Reshaping a minibinder for the TonB C-terminal domain

The target is the C-terminal region of TonB from Hymenobacter: MNERRSRLKQLVLFGALLLVFTTAARGQTAASTRVYDCAEVMPSYRNDTPRQWMSYVFKELSPVLYRNRQREGEEIASLYLRLLIDPHGRVRDVQITRPRLSTRCEREVREKLLTMTGWTPARRQGQPVCCWIPLAVSCLKWQ

The starting design is a 65-residue helical minibinder: DKEAAYLRYTLDNMAGPISDEKYAKALREVLKEISDERLEEMLKNNGIDEVFEMILDMVEERIAQ

Predicted complex (target, then binder):
Amino acid sequence: MNERRSRLKQLVLFGALLLVFTTAARGQTAASTRVYDCAEVMPSYRNDTPRQWMSYVFKELSPVLYRNRQREGEEIASLYLRLLIDPHGRVRDVQITRPRLSTRCEREVREKLLTMTGWTPARRQGQPVCCWIPLAVSCLKWQ
Amino acid sequence: DKEAAYLRYTLDNMAGPISDEKYAKALREVLKEISDERLEEMLKNNGIDEVFEMILDMVEERIAQ
């Protein structure tokens, strides 16, 4: 994510303007919670503070991964996932995309991340929205 | 020794995905400068959470320069 993928910027500006106006006007406002994959302002954890993110990963998430990884010798260099951040900054859903985890490990990782606090929601046209944010989380090879 | 390996490995892996380029670079530089012997010494005198924070203090000092 070195340069904010210019493709994403163009898609957000064009698609967000057209889709938000037309979709909302077509009557989904009362029945659905609109979920986005991108927004002009994406969710941020504790004001994009790398230290706060690293502290969370080291102190809260890594122990979950450690107790669920046996002495297999194989490491997960990164855990790729995305979080659904609602308009109030709460984590509503977790999808682990890579690698595949055991059922127990996946459940414990999900449960931990669902209790996460400190998120600022995404915004579209100044309004907080429900939006997915992709993340890569460093995983440990113990020993 | 196990704690030192765990801490270094964790921080090395965290440096890769950090999108803040200055922070990631500083972290990698600090980790390269800390020998395994020094890291073990720090862990003998402090708990692992404290050493983790001490390393991040060094990173932020490097960025401030």

The site centers on a target helix carrying nonpolar Met54, Val57 and Phe58, flanked by positively charged Arg51 and Lys59. Beside it, a target strand runs through Ser138 into a loop bearing Leu140 and Trp142. The binder meets this surface mainly with helices 1 and 4. All structures and binding effects here are computed, so read them as informed guesses rather than measurements. Each variant's swaps are made in the running best binder and judged against it.

1. Binder Phe52, in helix 4, rests on target Met54, Ser55 and Phe58. Is F52V likely to harm binding? Yes, severely: no reliable bound arrangement is predicted. Valine is nonpolar too, but probably too short to cover the patch that the ring spans.

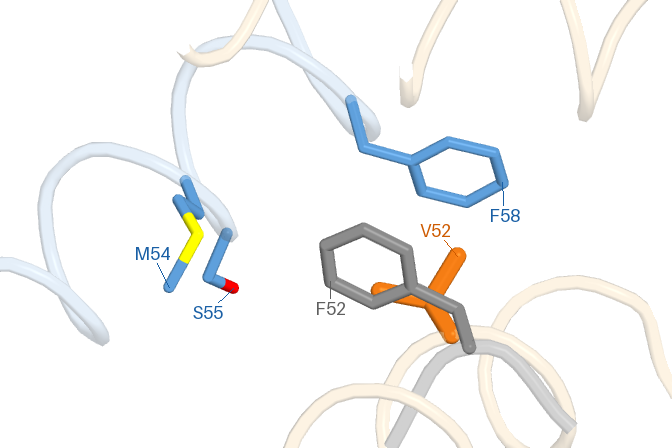
F52V beside target Met54, Ser55 and Phe58; in all close-ups the old side chain is gray, the new one orange and target residues blue. These views use one predicted model apiece and draw its polar contacts as dashes; the text follows the consensus of the predictions, so the two can differ.

2. In the binder, Tyr6 touches target Phe58 and Leu140, Tyr9 target Leu140 and Lys141, Ile18 target Met54, and Phe52 the patch just described. Does Y6R/Y9M/I18V/F52R enhance binding? No, predicted binding falls sharply, with no convincing complex. Arginines against nonpolar surface are plausible culprits, though the swaps cannot be separated.

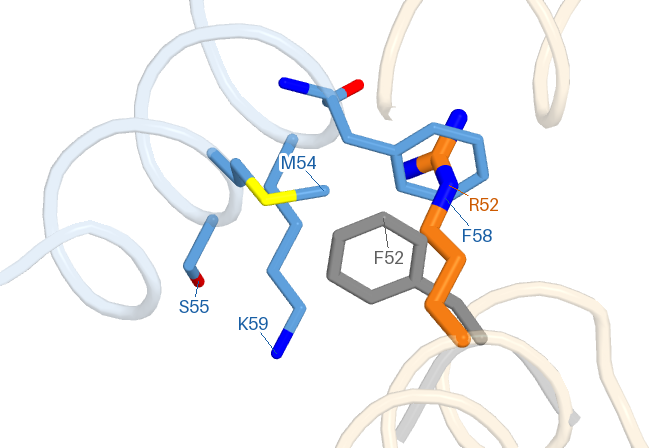
F52R overlaid on the earlier pose, with target Met54, Ser55, Phe58 and Lys59.

3. Binder Tyr6, in helix 1, lies against target Phe58 and Leu140. Would Y6W loosen the grip? No, the predicted grip tightens, and this becomes the running best. Trp6 trades those contacts for target Trp142, and the broader aromatic surface apparently outweighs losing binder Thr10's contact with target Leu140 and binder Asn13's backbone hydrogen bond to target Ser138.

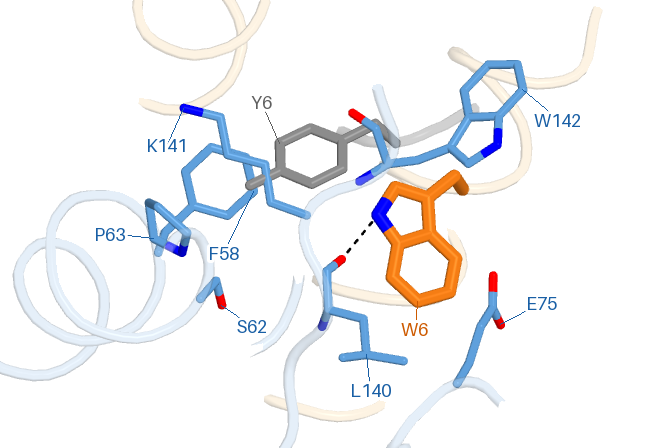
Y6W with target Phe58, Leu140 and Trp142.

4. Binder Asp20, in a loop, only grazes target Pro50. What does D20F do to affinity? It lowers predicted affinity greatly. The ring reaches target Asp48, Thr49, Pro50 and Trp53, but the binder shifts, and its Leu27 and Asp49 leave target Met54 and Lys59. The new packing seems to cost the binder a better overall fit.

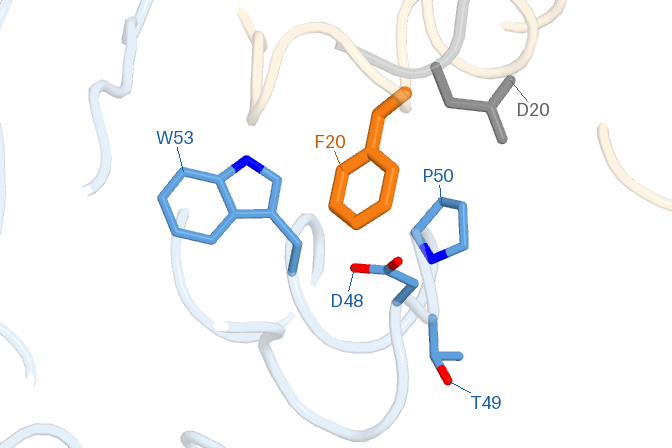
D20F near target Asp48, Thr49, Pro50 and Trp53, with the old binder overlaid on the new pose.

5. Binder Pro17, at the end of helix 1, brushes target Ser138. Does P17H do anything to binding? Yes, it strengthens predicted binding and is carried forward. His17 lies against target Tyr80 and Ala136, while binder Asn13 gains hydrogen bonds to target Ser78 and the Ala77 backbone. A flat, polar ring probably suits these partly polar strands.

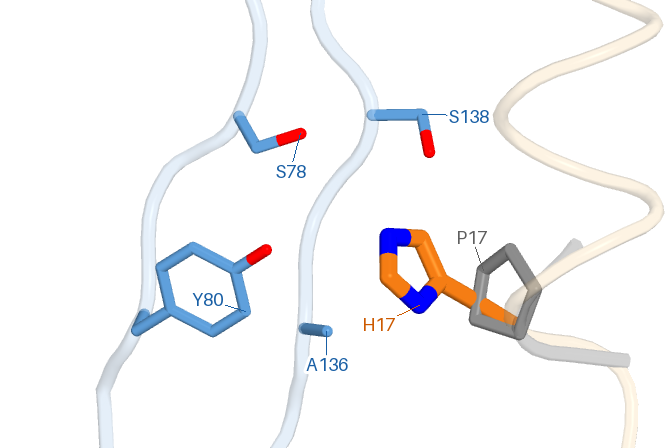
P17H with target Ser78, Tyr80, Ala136 and Ser138.

6. Binder Asn13 now hydrogen bonds to target Ser78, Ser138 and the Ala77 backbone. Is N13G likely to be harmful? No, it is predicted to be about neutral, and Asn13 stays. Glycine gives up those bonds, while binder His17 settles against target Ser138. Perhaps the bonds were worth little more than those water can supply.

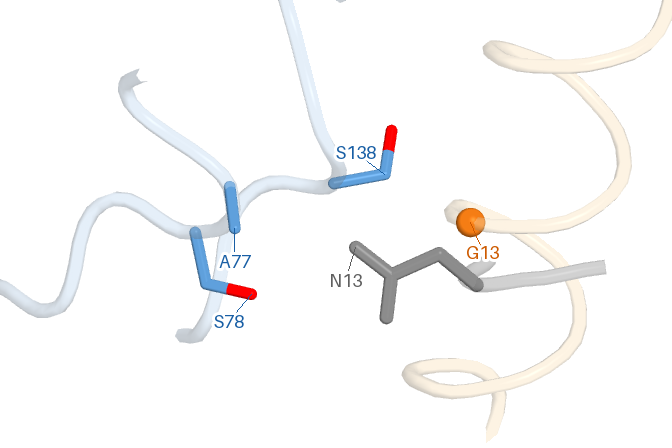
N13G with target Ala77, Ser78 and Ser138.

7. Binder Leu7 and Thr10 touch target Phe58, with Thr10 also reaching Leu140. Binder Glu53 forms salt bridges with target Arg51 and Lys59, and binder Leu56 meets target Arg51 and Met54. Is binding enhanced by L7R/T10K/E53D/L56Y? No, it is predicted to be far weaker, with no dependable pose. Crowding Phe58 with charges could be responsible, as could either helix 4 swap.

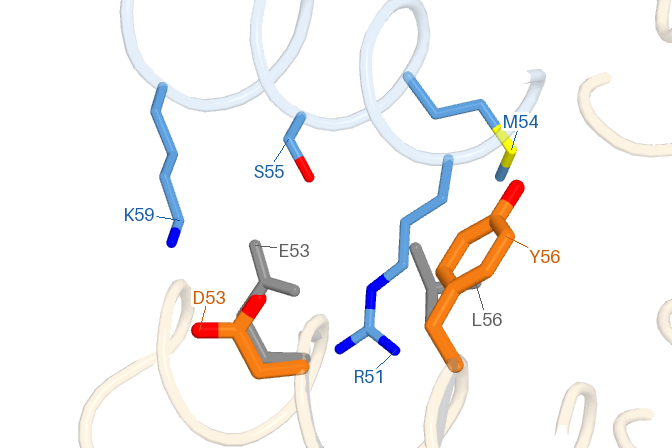
E53D and L56Y overlaid on the earlier pose, with target Arg51, Met54 and Lys59.

8. Binder Tyr9 now skims target Ala77, and binder Thr10 touches target Phe58 and Leu140. Binder Asp12 has no lasting partner, while binder Ile18 meets target Pro50 and Met54. Would Y9N/T10Q/D12A/I18L lose grip? No, the modelled grip tightens, and all four swaps join the running best.

Gln10 keeps the contact with target Phe58 and hydrogen bonds to target Tyr66, Ser138 and the backbone of Ser138 and Leu140. Binder Asn9 and Ala12 hardly engage, Leu18 keeps target Met54, and the start of helix 1 gains contacts with target Trp142 and Gln143. Glutamine's reach and polar tip offer an appealing explanation, but no swap is tested alone.

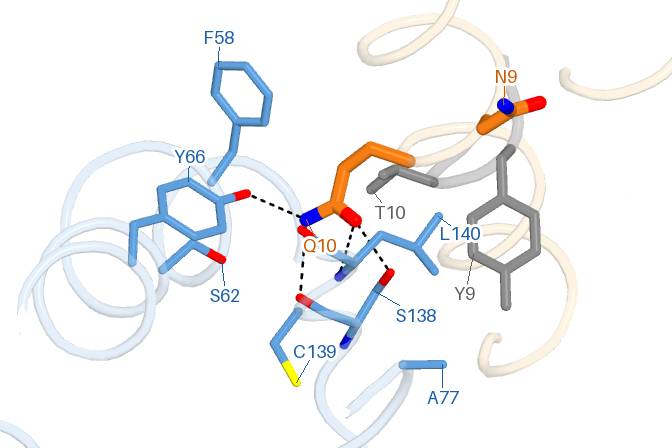
T10Q and Y9N with target Phe58, Tyr66, Ala77, Ser138 and Leu140.

9. Binder Met14, in helix 1, nestles among target Met54, Val57, Phe58 and Ser138. What does M14L do to affinity? It lowers predicted affinity, so methionine stays. Leu14 misses target Phe58, and binder Gln10 loses its bond to the target's Ser138 backbone. A longer, unbranched chain probably fits this spot better.

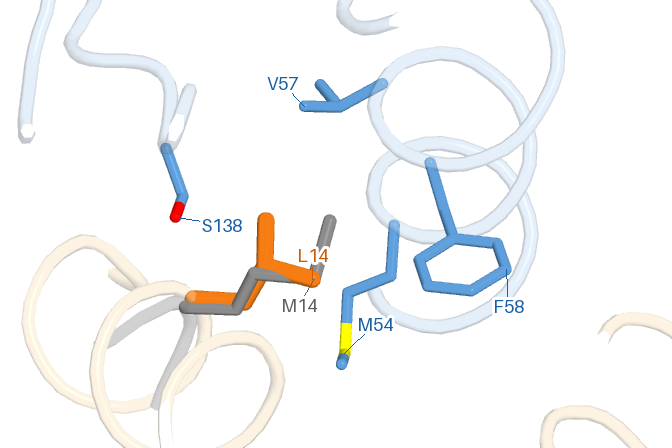
M14L with target Met54, Val57, Phe58 and Ser138.

10. Binder Tyr23, in helix 2, covers target Pro50, Arg51 and Met54. Does Y23R affect binding at all? Yes, predicted binding weakens drastically, leaving no credible complex. Losing the ring likely removes important packing, and a positive charge beside target Arg51 may add repulsion.

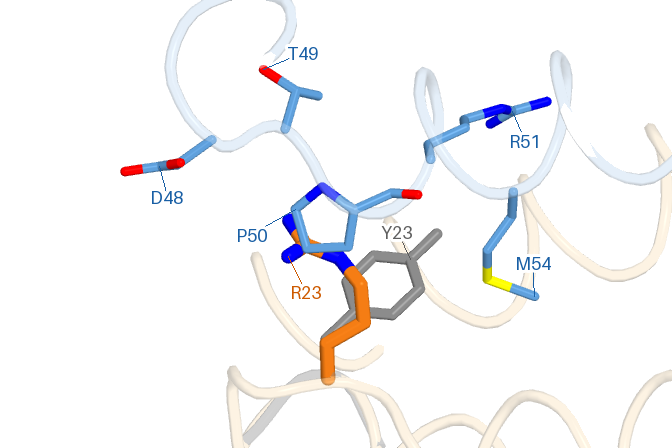
Y23R overlaid on the earlier pose, with target Pro50, Arg51 and Met54.

11. Binder Asp57, in helix 4, forms a salt bridge with target Arg51. Is D57N likely to hurt? No, the prediction is roughly neutral, and the running best stands. Asn57 still hydrogen bonds to Arg51, and binder Glu53 and Glu60 presumably provide enough negative charge.

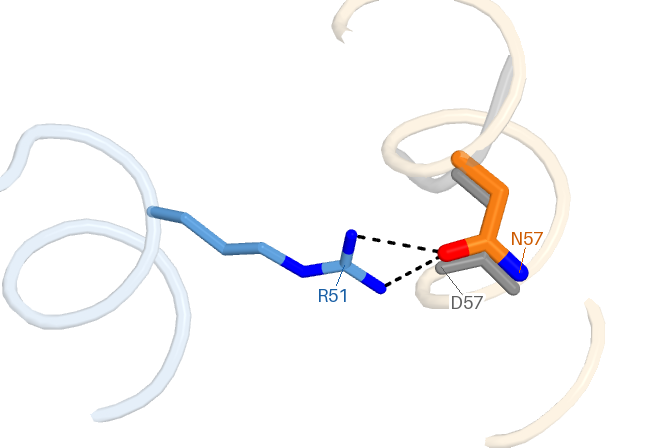
D57N with target Arg51.

12. Binder Leu7, in helix 1, leans on target Phe58. Does L7A enhance binding? No, predicted binding is greatly diminished. Ala7 touches target Trp142 instead, and binder Trp6 loses target Phe58 and Tyr66. Leucine's bulk seems both to cover Phe58 and to keep its neighbor seated.

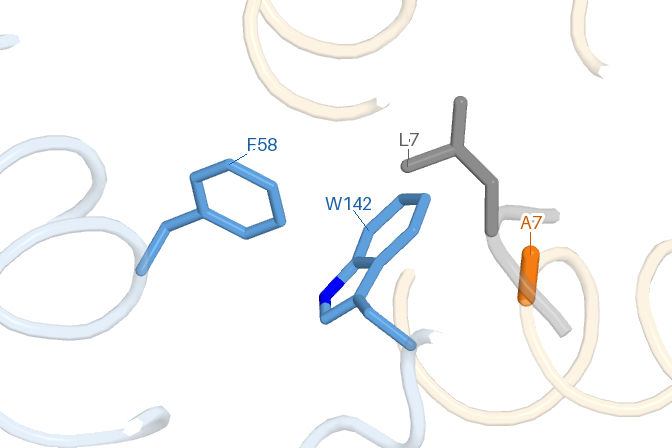
L7A with target Phe58 and Trp142.

13. Binder Asp49, in helix 4, sits against target Lys59. Would D49L loosen the hold? No, the predicted hold is about the same, and the swap is not kept. Leu49 reaches target Phe58, but binder Gln10 and Ile48 lose contact with that ring, so gains and losses may cancel.

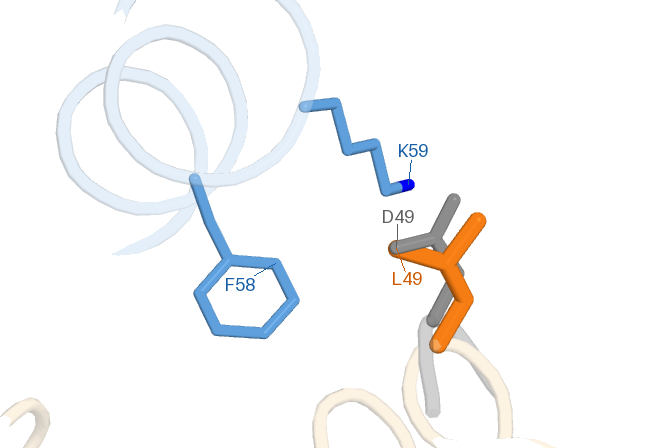
D49L with target Phe58 and Lys59.

14. Binder Tyr23 lies across target Pro50, Arg51 and Met54. What does Y23E do to affinity? Predicted affinity drops steeply. Glu23 only grazes Pro50, and farther away binder Trp6 and Gln10 lose target Tyr66. Since both charges fare badly here, the missing ring is the likelier explanation.

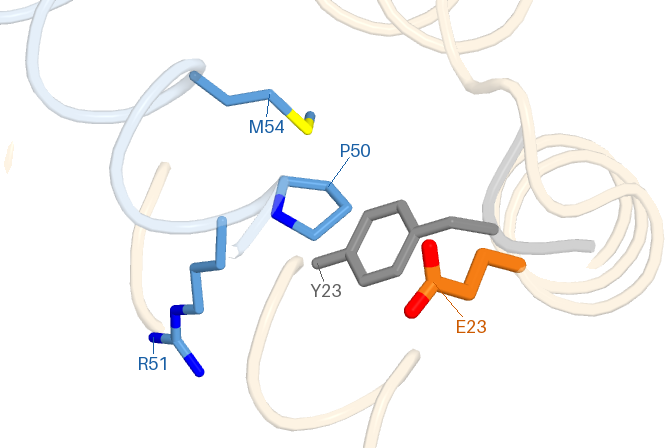
Y23E with target Pro50, Arg51 and Met54.

15. Binder Gln10 bonds to target Tyr66, Ser138 and Leu140, binder Tyr23 and Leu27 touch target Met54, and binder Glu53 pairs with target Arg51 and Lys59. Does Q10N/Y23M/L27R/E53N change binding? Yes, it is predicted to be much weaker, and no trustworthy pose emerges. Losing Tyr23 fits earlier results, but a shorter amide, a charge near Met54 and the removal of an acid could all contribute.

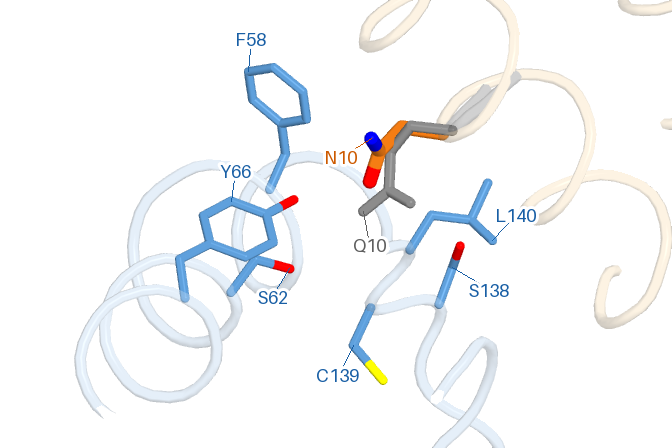
Q10N overlaid on the earlier pose, with target Phe58, Tyr66, Ser138 and Leu140.

16. Binder Phe52 spans target Met54, Ser55 and Phe58. Is F52D likely to be harmful? Yes, the predicted harm is large. Asp52 keeps only Phe58, and binder Gln10 slips off that ring. As with valine, the patch is probably left underfilled, now with a charge against it.

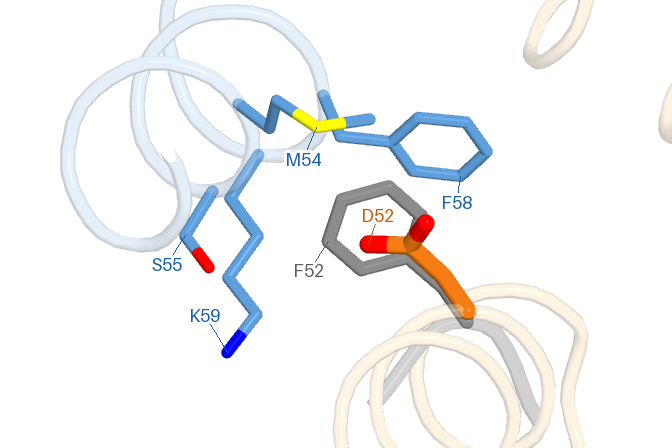
F52D with target Met54, Ser55, Phe58 and Lys59.

17. Binder Lys2, near the start of helix 1, touches target Gln143. Is binding enhanced by K2E? No, predicted binding is essentially unaltered, and Lys2 stays. Glu2 merely brushes target Trp142, suggesting that this edge position contributes little.

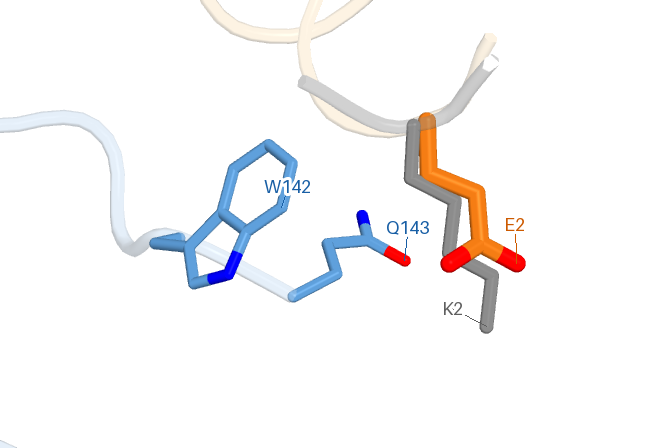
K2E with target Trp142 and Gln143.

18. Binder Lys2 meets target Gln143, binder Gln10 bonds to target Tyr66, Ser138 and Leu140, binder Met14 reaches target Phe58, and binder Asp57 pairs with target Arg51. Would K2G/Q10L/M14L/D57E lose grip? Yes, the predicted grip loosens greatly. Glu57 keeps the salt bridge, but Leu10 packs on target Phe58 and Leu140 without glutamine's hydrogen bonds, and Leu14 again misses Phe58. The drop exceeds that of M14L alone, which makes Q10L a suspect, though Gly2 might also fray the helix.

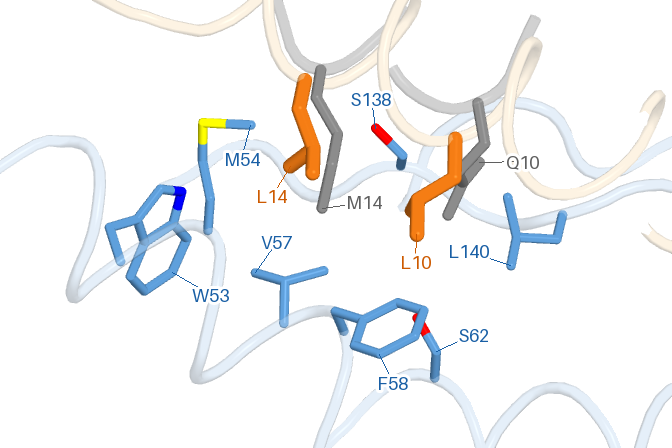
Q10L and M14L with target Met54, Val57, Phe58, Ser138 and Leu140.

19. Binder Leu7, Met14 and Phe52 surround target Phe58, while binder Leu56 touches target Arg51 and Met54. What does L7D/M14D/F52Y/L56F do to affinity? It lowers predicted affinity sharply, with no well-defined complex. Acids in the nonpolar center are the likeliest cause, so this says little about the aromatic swaps.

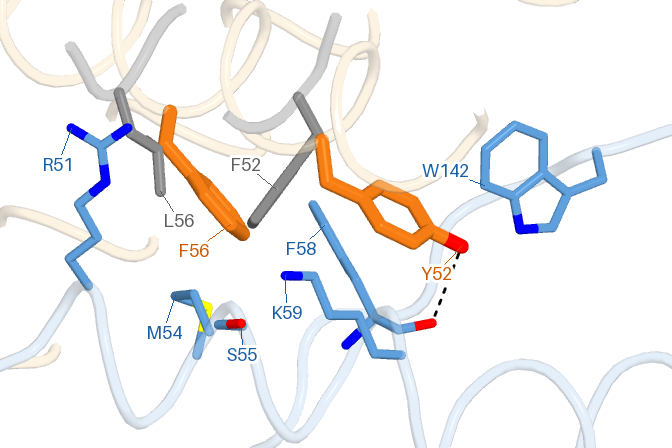
L56F and F52Y overlaid on the earlier pose, with target Arg51, Met54, Ser55 and Phe58.

The best design overall is variant 8, which carries Y6W/Y9N/T10Q/D12A/P17H/I18L and is predicted to bind far better than the start, with a confidently modelled interface: DKEAAWLRNQLANMAGHLSDEKYAKALREVLKEISDERLEEMLKNNGIDEVFEMILDMVEERIAQ

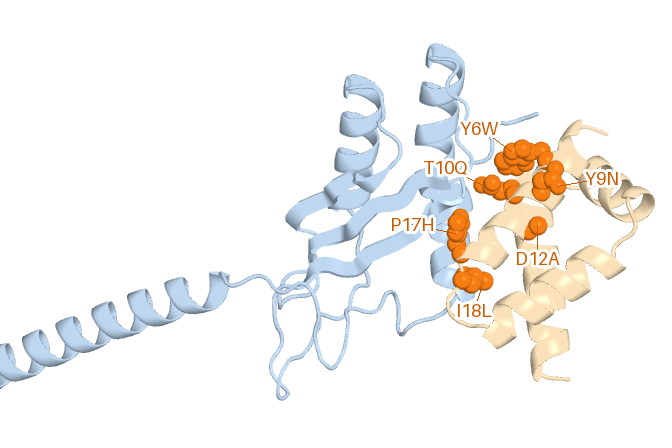
The final complex, with the target pale blue, the binder pale orange and side chains that differ from the start as orange spheres.

The predictions favor a well-filled nonpolar center over target Met54 and Phe58. In the binder, that means aromatic rings at Phe52 and Tyr23, leucine's bulk at position 7 and methionine's reach at 14. Around this center, they favor binder Trp6 by target Trp142 and binder His17 against target Tyr80 and Ala136. Binder Gln10 appears well suited to target Tyr66 and the Ser138 to Leu140 backbone, although its benefit is never isolated.

Binder acids at 53, 57 and 60 complement target Arg51, but the charge at 57 looks dispensable, and binder positions 2, 13 and 49 each tolerate the single swap tried. What the predictions discourage is shrinking or charging the central side chains, or putting a bulky ring at binder position 20, where extra contact comes with a shifted pose.